# Fitting a helical minibinder to a clostridial CtsR family regulator

The binding site on this CtsR family transcriptional regulator from Clostridia poses a problem of mixed chemistry. Its helices expose isoleucine, valine, leucine and phenylalanine side chains next to hydroxyl groups, acids and arginines. A binder has to cover the nonpolar surface while leaving those polar groups with partners or with access to water.

Target sequence: MIGDHHSEGNEEVKSISDRIEEAILGLIEEQDGSCQIVRNVMAAEMRVTPSQITYVLSTRFTYEQGFLVESRRGGSGFVRIKRIPYSDVTEYLMQLVRSMPDSLTQHDVYILVSGMKNDEIVSERIARIFFSVLSDRSLFRLANPLRDEVRSDIFKTILTSLAAQGGAL

Starting minibinder, 71 residues: MSEYEQRFEDLLRKYGGNRAALEALANALETFIERFADDRGQSRALSERLRENRIRLRQAIAEAEEAEEEQ

This is the structural model for those sequences.
Amino acid sequence: MIGDHHSEGNEEVKSISDRIEEAILGLIEEQDGSCQIVRNVMAAEMRVTPSQITYVLSTRFTYEQGFLVESRRGGSGFVRIKRIPYSDVTEYLMQLVRSMPDSLTQHDVYILVSGMKNDEIVSERIARIFFSVLSDRSLFRLANPLRDEVRSDIFKTILTSLAAQGGAL
Amino acid sequence: MSEYEQRFEDLLRKYGGNRAALEALANALETFIERFADDRGQSRALSERLRENRIRLRQAIAEAEEAEEEQ
């Protein structure tokens, strides 16, 4: 009896998610470590839904897996995907935590986050989130020196959490 | 205990009873989670870790608030 069409490895060897992942990885390879897609266009070309592309991006192109994903407008469909060029993002982040002063001004954060962006550890979008949550405006209820101390501790907490998602810690 | 967990435990101890500092920490994590989650290409696991930390911070804030009211 040939009852094996339900076994994995049949003529539909690749799931929809696998097809989307492979297409994106192929584009990244072709474009020297990054690619840009329009979800609606890619969905139409691959005969999938934009939601299926979003699902693949959120599960297979994560920061923990070494990718930065940036959407310029929510719902617009335009997405940039970039491979982080470091082999050990976790160690990069923990070195930053270990060397970080216990007190940081808003300007100190600007310097540190800009360095992370230049090193391509974070996207412009993620950098803006750091600037926002660590700003003097966001911390206005605290007076110095407590404000600058808490700013450092917030930054370290976020970075440590990012590093822990990478697994080694 | 992992290094991140140890650091977070130390943080809760450092700011224990300091409602303003704990509030600032919790608000920053909450805002980061919300803005990060709105980018559908970002990791869900990061959001879960930060949400766990937020819950513990909110409990510490409630304890600090009770201490202030007893004065």

No experiment stands behind the structures or binding outcomes described here; all are predictions.

In the starting design, binder helix 1 runs from target Met94 and Arg98 to target Asp153. Helix 2 lies across target Ile129, Phe130, Val133, Ile154 and Ile158, and a loop leads into helix 3, which meets target Ser161, Leu162 and Gln165. Each design is made from, and compared with, the current lead, initially the starting sequence.

## Helix 2 and its surroundings

Binding is evaluated for F8I, Y15M, A28F and R40A, which together are predicted to hurt it severely. In the lead, binder Phe8 rests on target Thr157, binder Tyr15 hydrogen-bonds to target Asp153, and binder Ala28 sits against target Ile154, while the binder's loop residue Arg40 is peripheral. The variant cannot be placed reliably on the target. Crowding by the new ring and loss of helix 1 contacts are both plausible causes.

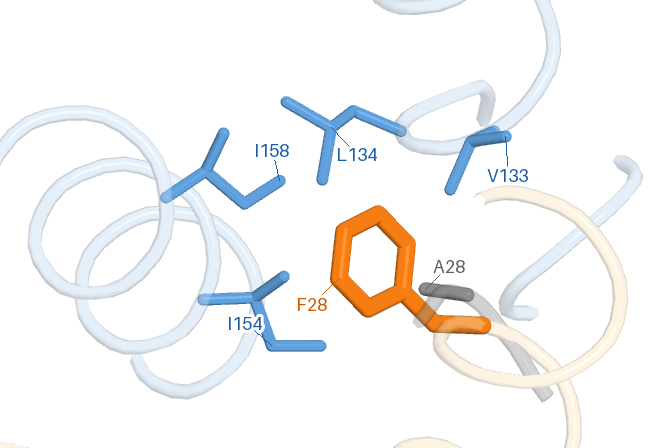
The A28F change is shown with target Val133, Leu134, Ile154 and Ile158, with the old side chain in gray, the new one in orange and target residues in blue. The close-ups each come from a single predicted structure, whose polar contacts are dashed; the text goes by what most predictions agree on, which may be fewer bonds.

A design with F36Y and R49A is expected to bind about as strongly as the current lead. In the binder's loop, Tyr36 meets target Ile126 as phenylalanine does, so the added hydroxyl appears tolerated. Binder Arg49, on helix 3, only grazes target Ser161 and Gln165, leaving little to lose on shortening it. Neither change is kept.

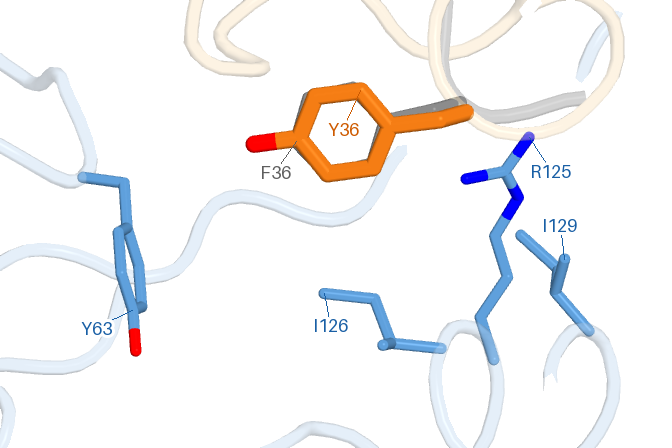
The F36Y change is shown with target Tyr63, Arg125, Ile126 and Ile129.

For predicted binding, the combination of L11Q, F32N, D39S and L46Y is strongly detrimental. In the lead, binder Phe32 nestles among target Ile129, Phe130, Val133 and Ile158. Binder Leu11 meets target Asp153, binder Leu46 lies by target Leu162, and binder Asp39 has no stable partner. No dependable binding arrangement emerges for the variant. A small polar amide is a poor chemical match for the surroundings of binder position 32, although the other changes may contribute.

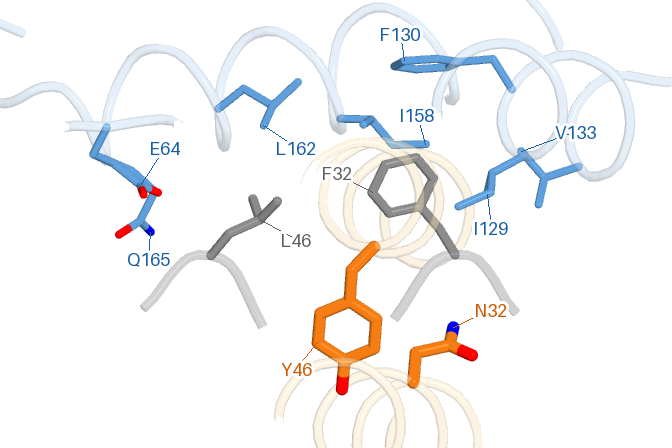
The L46Y and F32N changes are overlaid on the earlier design's pose, near target Ile129, Phe130, Val133, Ile158, Leu162 and Gln165.

The affinity of the S2T, A28Q, D39S and R49S variant is estimated to be close to that of the current lead. Binder Gln28 keeps alanine's contact with target Ile154, reaches target Leu139 and hydrogen-bonds to the backbone of target Val133. Binder Ser39 gains contact with target Arg125, while binder positions 2 and 49 lose marginal contacts. The binder also shifts, breaking the salt bridge from its Glu3 to target Arg98 and hydrogen bonds elsewhere. Gains and losses may cancel, and the lead is unchanged.

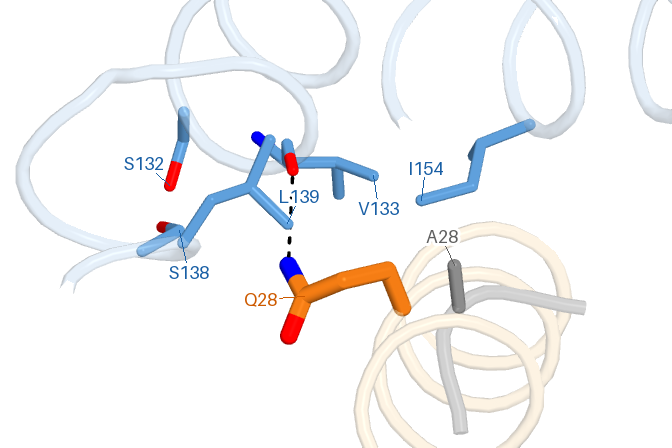
The A28Q change is shown with target Ser132, Val133, Ser138, Leu139 and Ile154.

After N18W, F32L, G41T and A45Q, the binder is predicted to bind far more loosely. Binder Asn18 and Gly41, in loops, and Ala45, on helix 3, merely brush the target in the lead, whereas its Phe32 is closely surrounded. The variant's position is too uncertain to assign contacts. Leucine may fill the phenyl ring's space poorly, but replacing a flexible loop glycine could also matter.

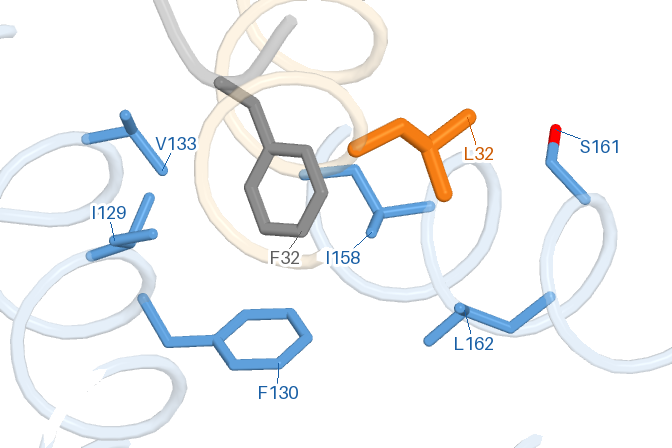
The F32L change is overlaid on the earlier design's pose, among target Ile129, Phe130, Val133 and Ile158.

With F32D alone, computed affinity is lowered relative to the current lead. Binder Asp32 gives up the ring's nonpolar contacts and hydrogen-bonds to target Ser161 instead. The binder moves, separating its Phe8 from target Thr157 and losing the salt bridge to target Arg98. This isolated change suggests that a polar contact does not make up for leaving the hydrophobic patch uncovered.

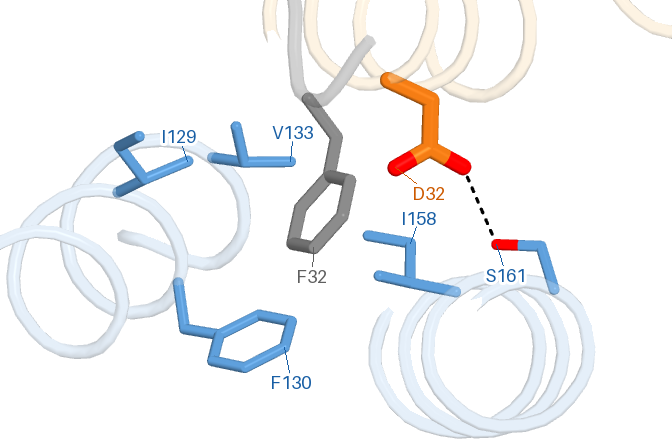
The F32D change is shown with target Ile129, Phe130, Val133, Ile158 and Ser161.

## Helix 1 and the loop beside target Ile126

Taken together, R7H, L11I, Y15I and F36W neither help nor hurt modelled binding. Binder His7 removes a positive charge from beside target Arg98 and touches target Met94, Val97 and Thr160. Binder Trp36 extends from target Ile126 to Leu162. At target Asp153, binder Ile11 preserves contact, but binder Ile15 cannot supply tyrosine's hydrogen bond. These effects may offset one another, and the starting design remains the lead.

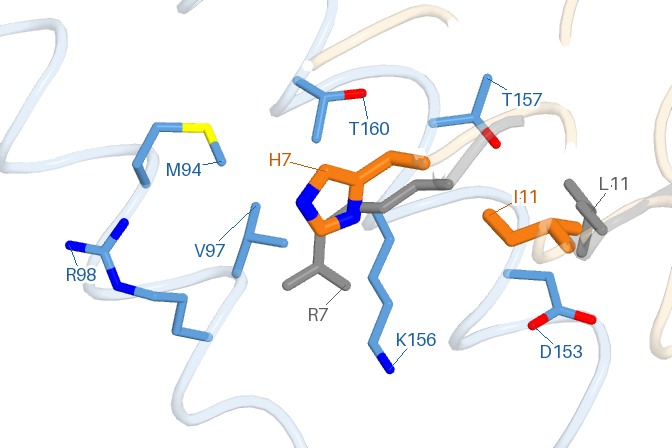
The R7H and L11I changes are shown with target Met94, Val97, Arg98, Asp153 and Thr160.

A design with A37P is predicted to bind more strongly than the current lead. Binder Ala37 has no lasting contact, whereas the proline ring rests against target Ile126. Proline also restricts the backbone, so it may both add nonpolar contact and hold the loop in a useful shape. Hydrogen bonds from binder Arg35 to target Arg125 and from binder Gln42 to target Val69 are lost. A37P is carried forward.

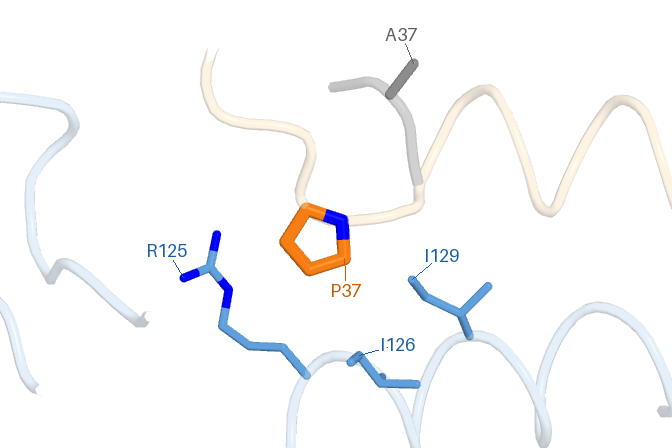
The A37P change is shown with target Arg125, Ile126 and Ile129, with the old binder overlaid on the new pose.

As far as predicted binding goes, pairing F36M with N53Q is beneficial. Binder Phe36 lies against target Ile126 and Leu162, while methionine only skims target Arg125 and Ile129. On helix 3, binder Gln53 turns asparagine's glancing contact into a hydrogen bond with target Ser161. Glutamine's extra reach is a plausible explanation, but neither change is tested alone. Both enter the lead.

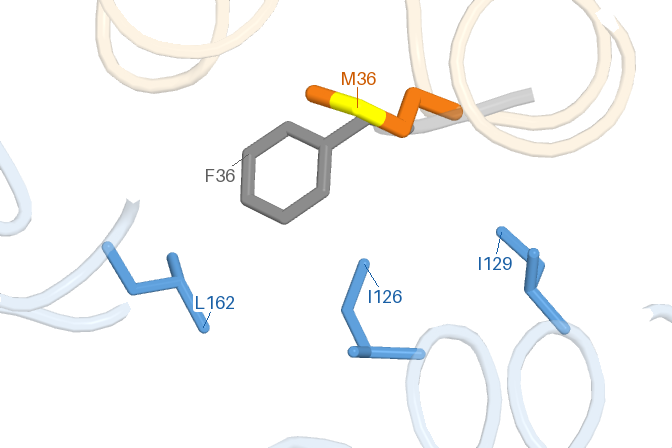
The F36M change is shown with target Ile126, Ile129 and Leu162.

## The loop and its flanking helices

The L46F variant's affinity is estimated to be similar to that of the current lead. On binder helix 3, both side chains contact target Ser161 and Leu162. The ring also reaches target Ile158, but a backbone hydrogen bond with target Gln165 disappears. The exchange appears even and is not adopted here.

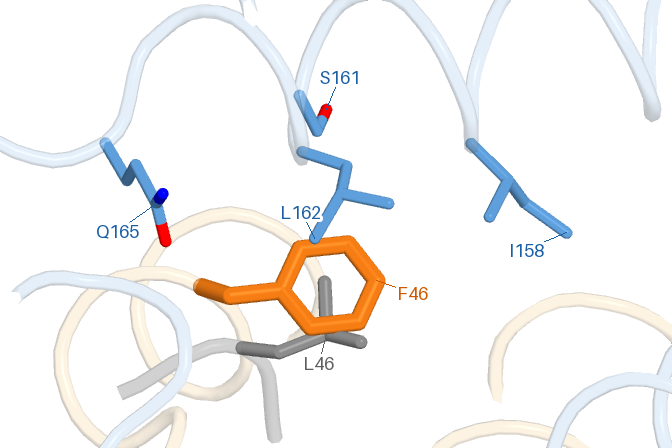
The L46F change is shown with target Ile158, Ser161, Leu162 and Gln165.

After P37A, the binder is expected to bind more loosely. Binder Pro37 now lies against target Arg125, and alanine loses that contact. Binder Arg35 and Asp39 gain a backbone hydrogen bond and a salt bridge, respectively, with that same arginine, yet these apparently do not compensate. The reversal supports a contribution from proline itself, which stays.

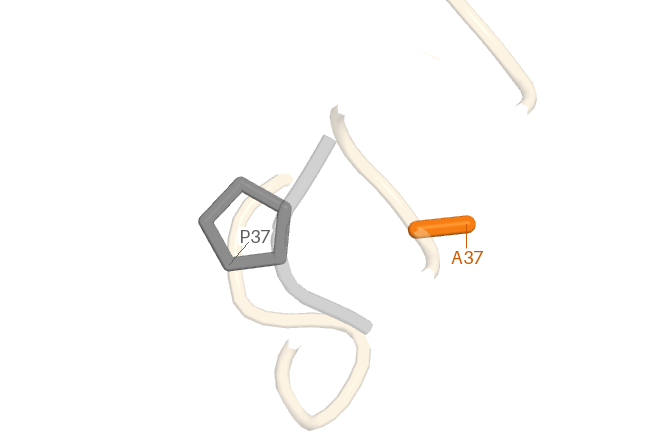
The P37A change is shown with the old binder overlaid on the new pose and no target residue near enough to draw.

With R35L, computed affinity is neither raised nor lowered. At the end of binder helix 2, leucine keeps arginine's contact with target Ile129 but drops the hydrogen bond to target Ser132. A hydrocarbon side chain therefore seems sufficient here. The lead stays as it is.

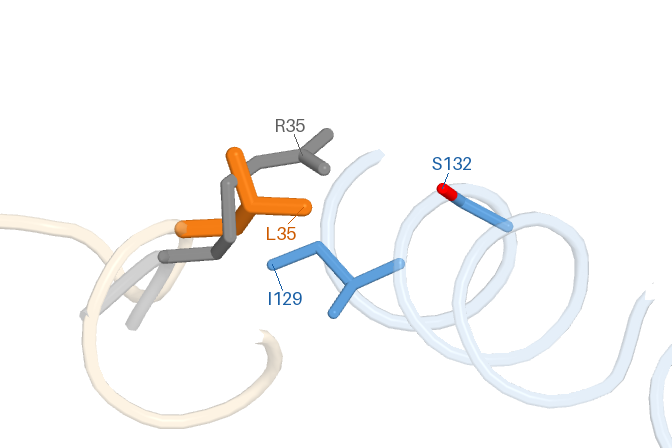
The R35L change is shown with target Ile129 and Ser132.

Binding is evaluated for Y4E, R35L, L46F and E69A, which together are predicted to help it. On helix 1, binder Glu4 gives up tyrosine's contacts with target Met94 and Ala163 and gains a hydrogen bond to target Ser161. Binder Leu35 stays on target Ile129 and forms a backbone hydrogen bond with target Arg125, while binder Phe46 reaches target Leu169. Binder position 69 has no stable contact in either form.

Because R35L and L46F are each neutral alone, the gain may come from Y4E, from an indirect effect of E69A, or from the combination. All four changes are carried forward.

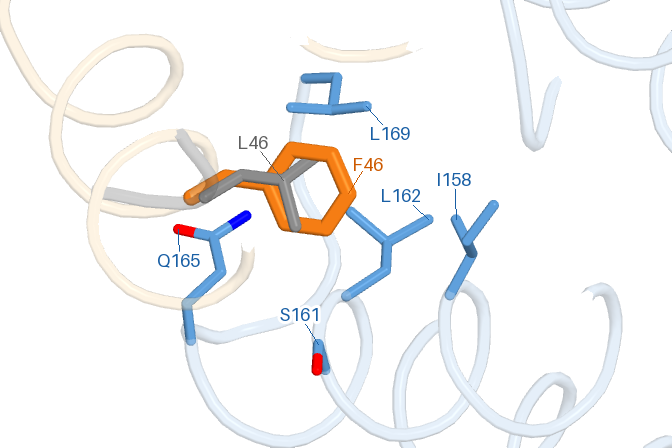
The L46F change is shown with target Ile158, Ser161, Leu162, Gln165 and Leu169.

## The polar surface around target Asp153 and Ser161

A design with L11W and K14D is predicted to bind much more weakly than the current lead. Binder Trp11 keeps leucine's contact with target Asp153 and adds target Ile154. Binder Asp14, however, loses lysine's salt bridge to target Asp153, and binder Arg7 and Phe8 lose their hold on target Val97 and Thr157, respectively. Reversing the charge near an acid, adding a bulky indole, or both may unsettle helix 1.

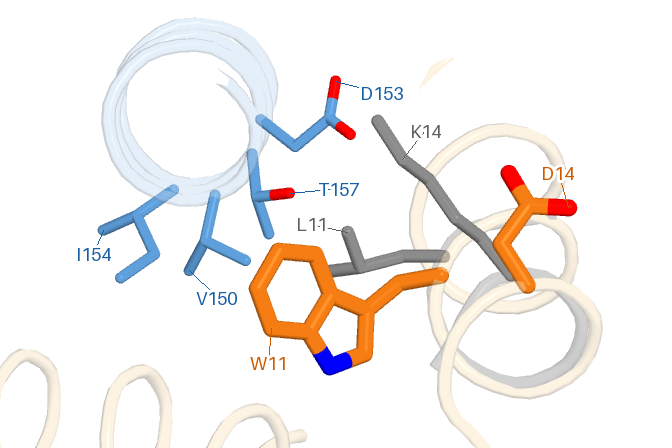
The L11W and K14D changes are shown with target Val150, Asp153, Ile154 and Thr157, with the old binder overlaid on the new pose.

For modelled binding, the pair Q42L and L50Y is detrimental. Both sit on binder helix 3. Position 42 makes only faint contacts near target Gln165 before and after, and binder Tyr50 loses leucine's light touch on target Ile158 and Ser161. These local differences do not readily explain the result, although helix 1 contacts also rearrange.

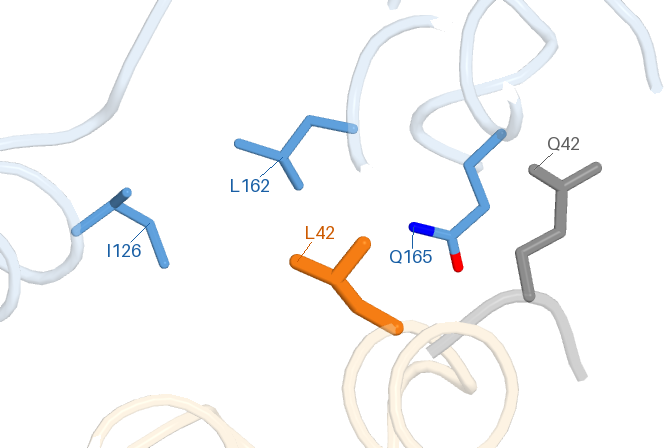
The Q42L change is shown with target Ile126, Leu162 and Gln165, with the old binder overlaid on the new pose.

The affinity of the E3Q, K14Y, R49N and Q53D variant is estimated to be far below that of the current lead. The salt bridges from binder Glu3 to target Arg98 and from binder Lys14 to target Asp153 disappear. On helix 3, the shorter binder Asn49 scarcely reaches target Gln165, and binder Asp53 lacks glutamine's hydrogen bond to target Ser161. The combined loss of polar partners probably matters, though their shares cannot be separated.

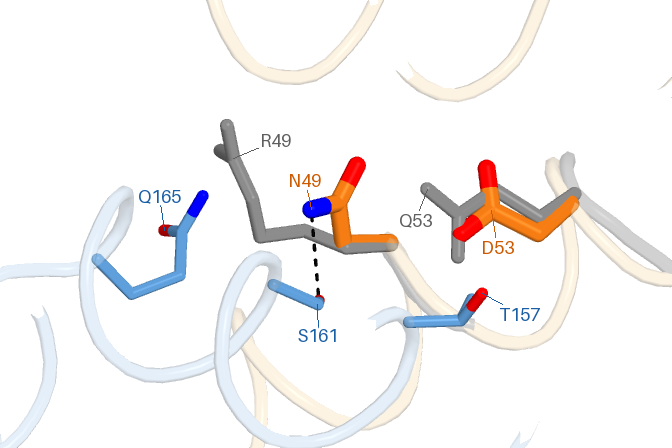
The R49N and Q53D changes are shown with target Thr157, Ser161 and Gln165, with the old binder overlaid on the new pose.

After L25F, F32D, F46L and Q53N, the binder is expected to bind far more loosely. Binder Phe25 keeps leucine's partners, target Val150, Asp153 and Ile154. Binder Asp32 again turns to target Ser161, retaining only Ile158 from the target's hydrophobic patch. Binder Leu46 holds only target Gln165, binder Asn53 loses the hydrogen bond to target Ser161, and the whole binder shifts. F32D is unfavorable alone, so it likely accounts for part of the decline.

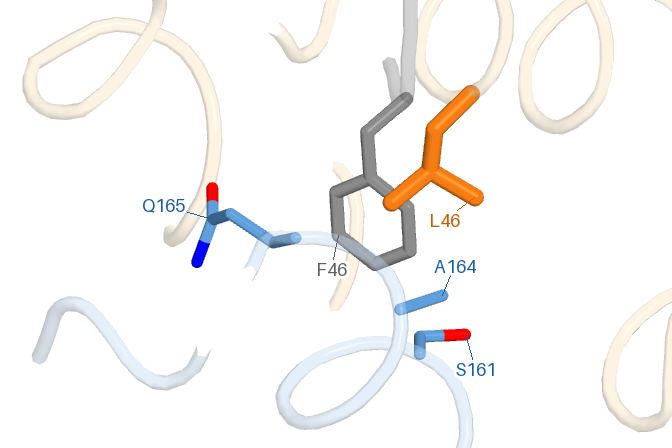
The F46L change is shown with target Ser161, Ala164 and Gln165, with the old binder overlaid on the new pose.

With E3F, E4M, Y15I and A21R, computed affinity is lowered relative to the current lead. The nonpolar replacements on binder helix 1 remove the salt bridge to target Arg98 and hydrogen bonds to target Ser161 and Asp153. On helix 2, binder Arg21 keeps alanine's contact with target Leu146 and pairs with target Glu149 and Asp153, but binder Lys14 switches from that aspartate to target Asp102. The new salt bridges may partly replace existing interactions rather than add to them. These changes are not kept.

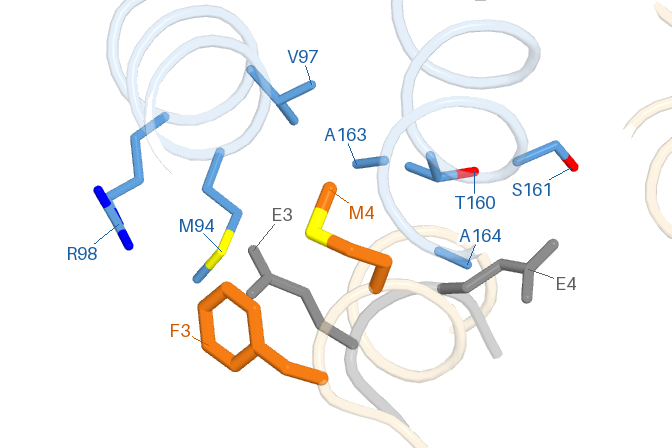
The E4M and E3F changes are shown with target Met94, Arg98, Thr160, Ser161 and Ala163.

## The interface as a whole

The best design carries Y4E, R35L, F36M, A37P, L46F, N53Q and E69A. It is predicted to bind far better than the starting design, and its interface is modelled with confidence.

Its sequence is: MSEEEQRFEDLLRKYGGNRAALEALANALETFIELMPDDRGQSRAFSERLREQRIRLRQAIAEAEEAEAEQ

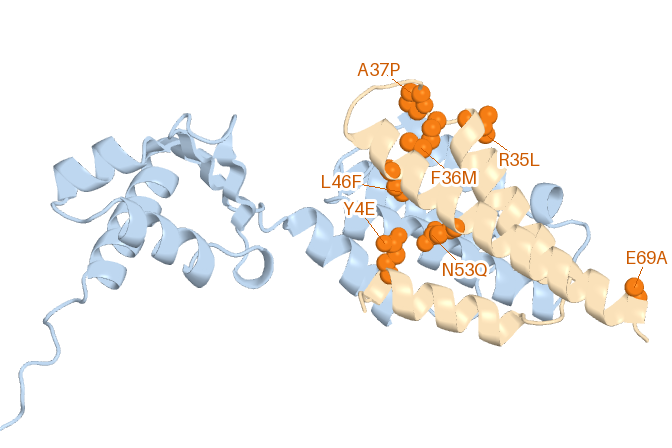
The whole final complex is shown with the target in pale blue, the binder in pale orange and the side chains that differ from the start as orange spheres.

The predictions favor a nonpolar center on binder helix 2. Binder Phe32 covers target Ile129, Phe130, Val133 and Ile158, with binder Leu25 and Leu29 extending the surface over target Val150, Ile154 and Ile158. Phenylalanine at binder position 32 and proline at loop position 37 have the most direct support, from single changes. Binder position 46 accepts leucine or phenylalanine against target Leu162, and binder position 35 accepts arginine or leucine against target Ile129.

Around this center, the predictions favor matched polar partners, although the evidence comes from grouped changes. These are an acid at binder position 3 for target Arg98, binder Lys14 and Tyr15 for target Asp153, and binder Glu4 and Gln53 for the hydroxyl of target Ser161. They disfavor a small polar or charged residue at binder position 32, a return from proline to alanine in the loop, and combinations that strip away these salt bridges and hydrogen bonds, even when new contacts form elsewhere.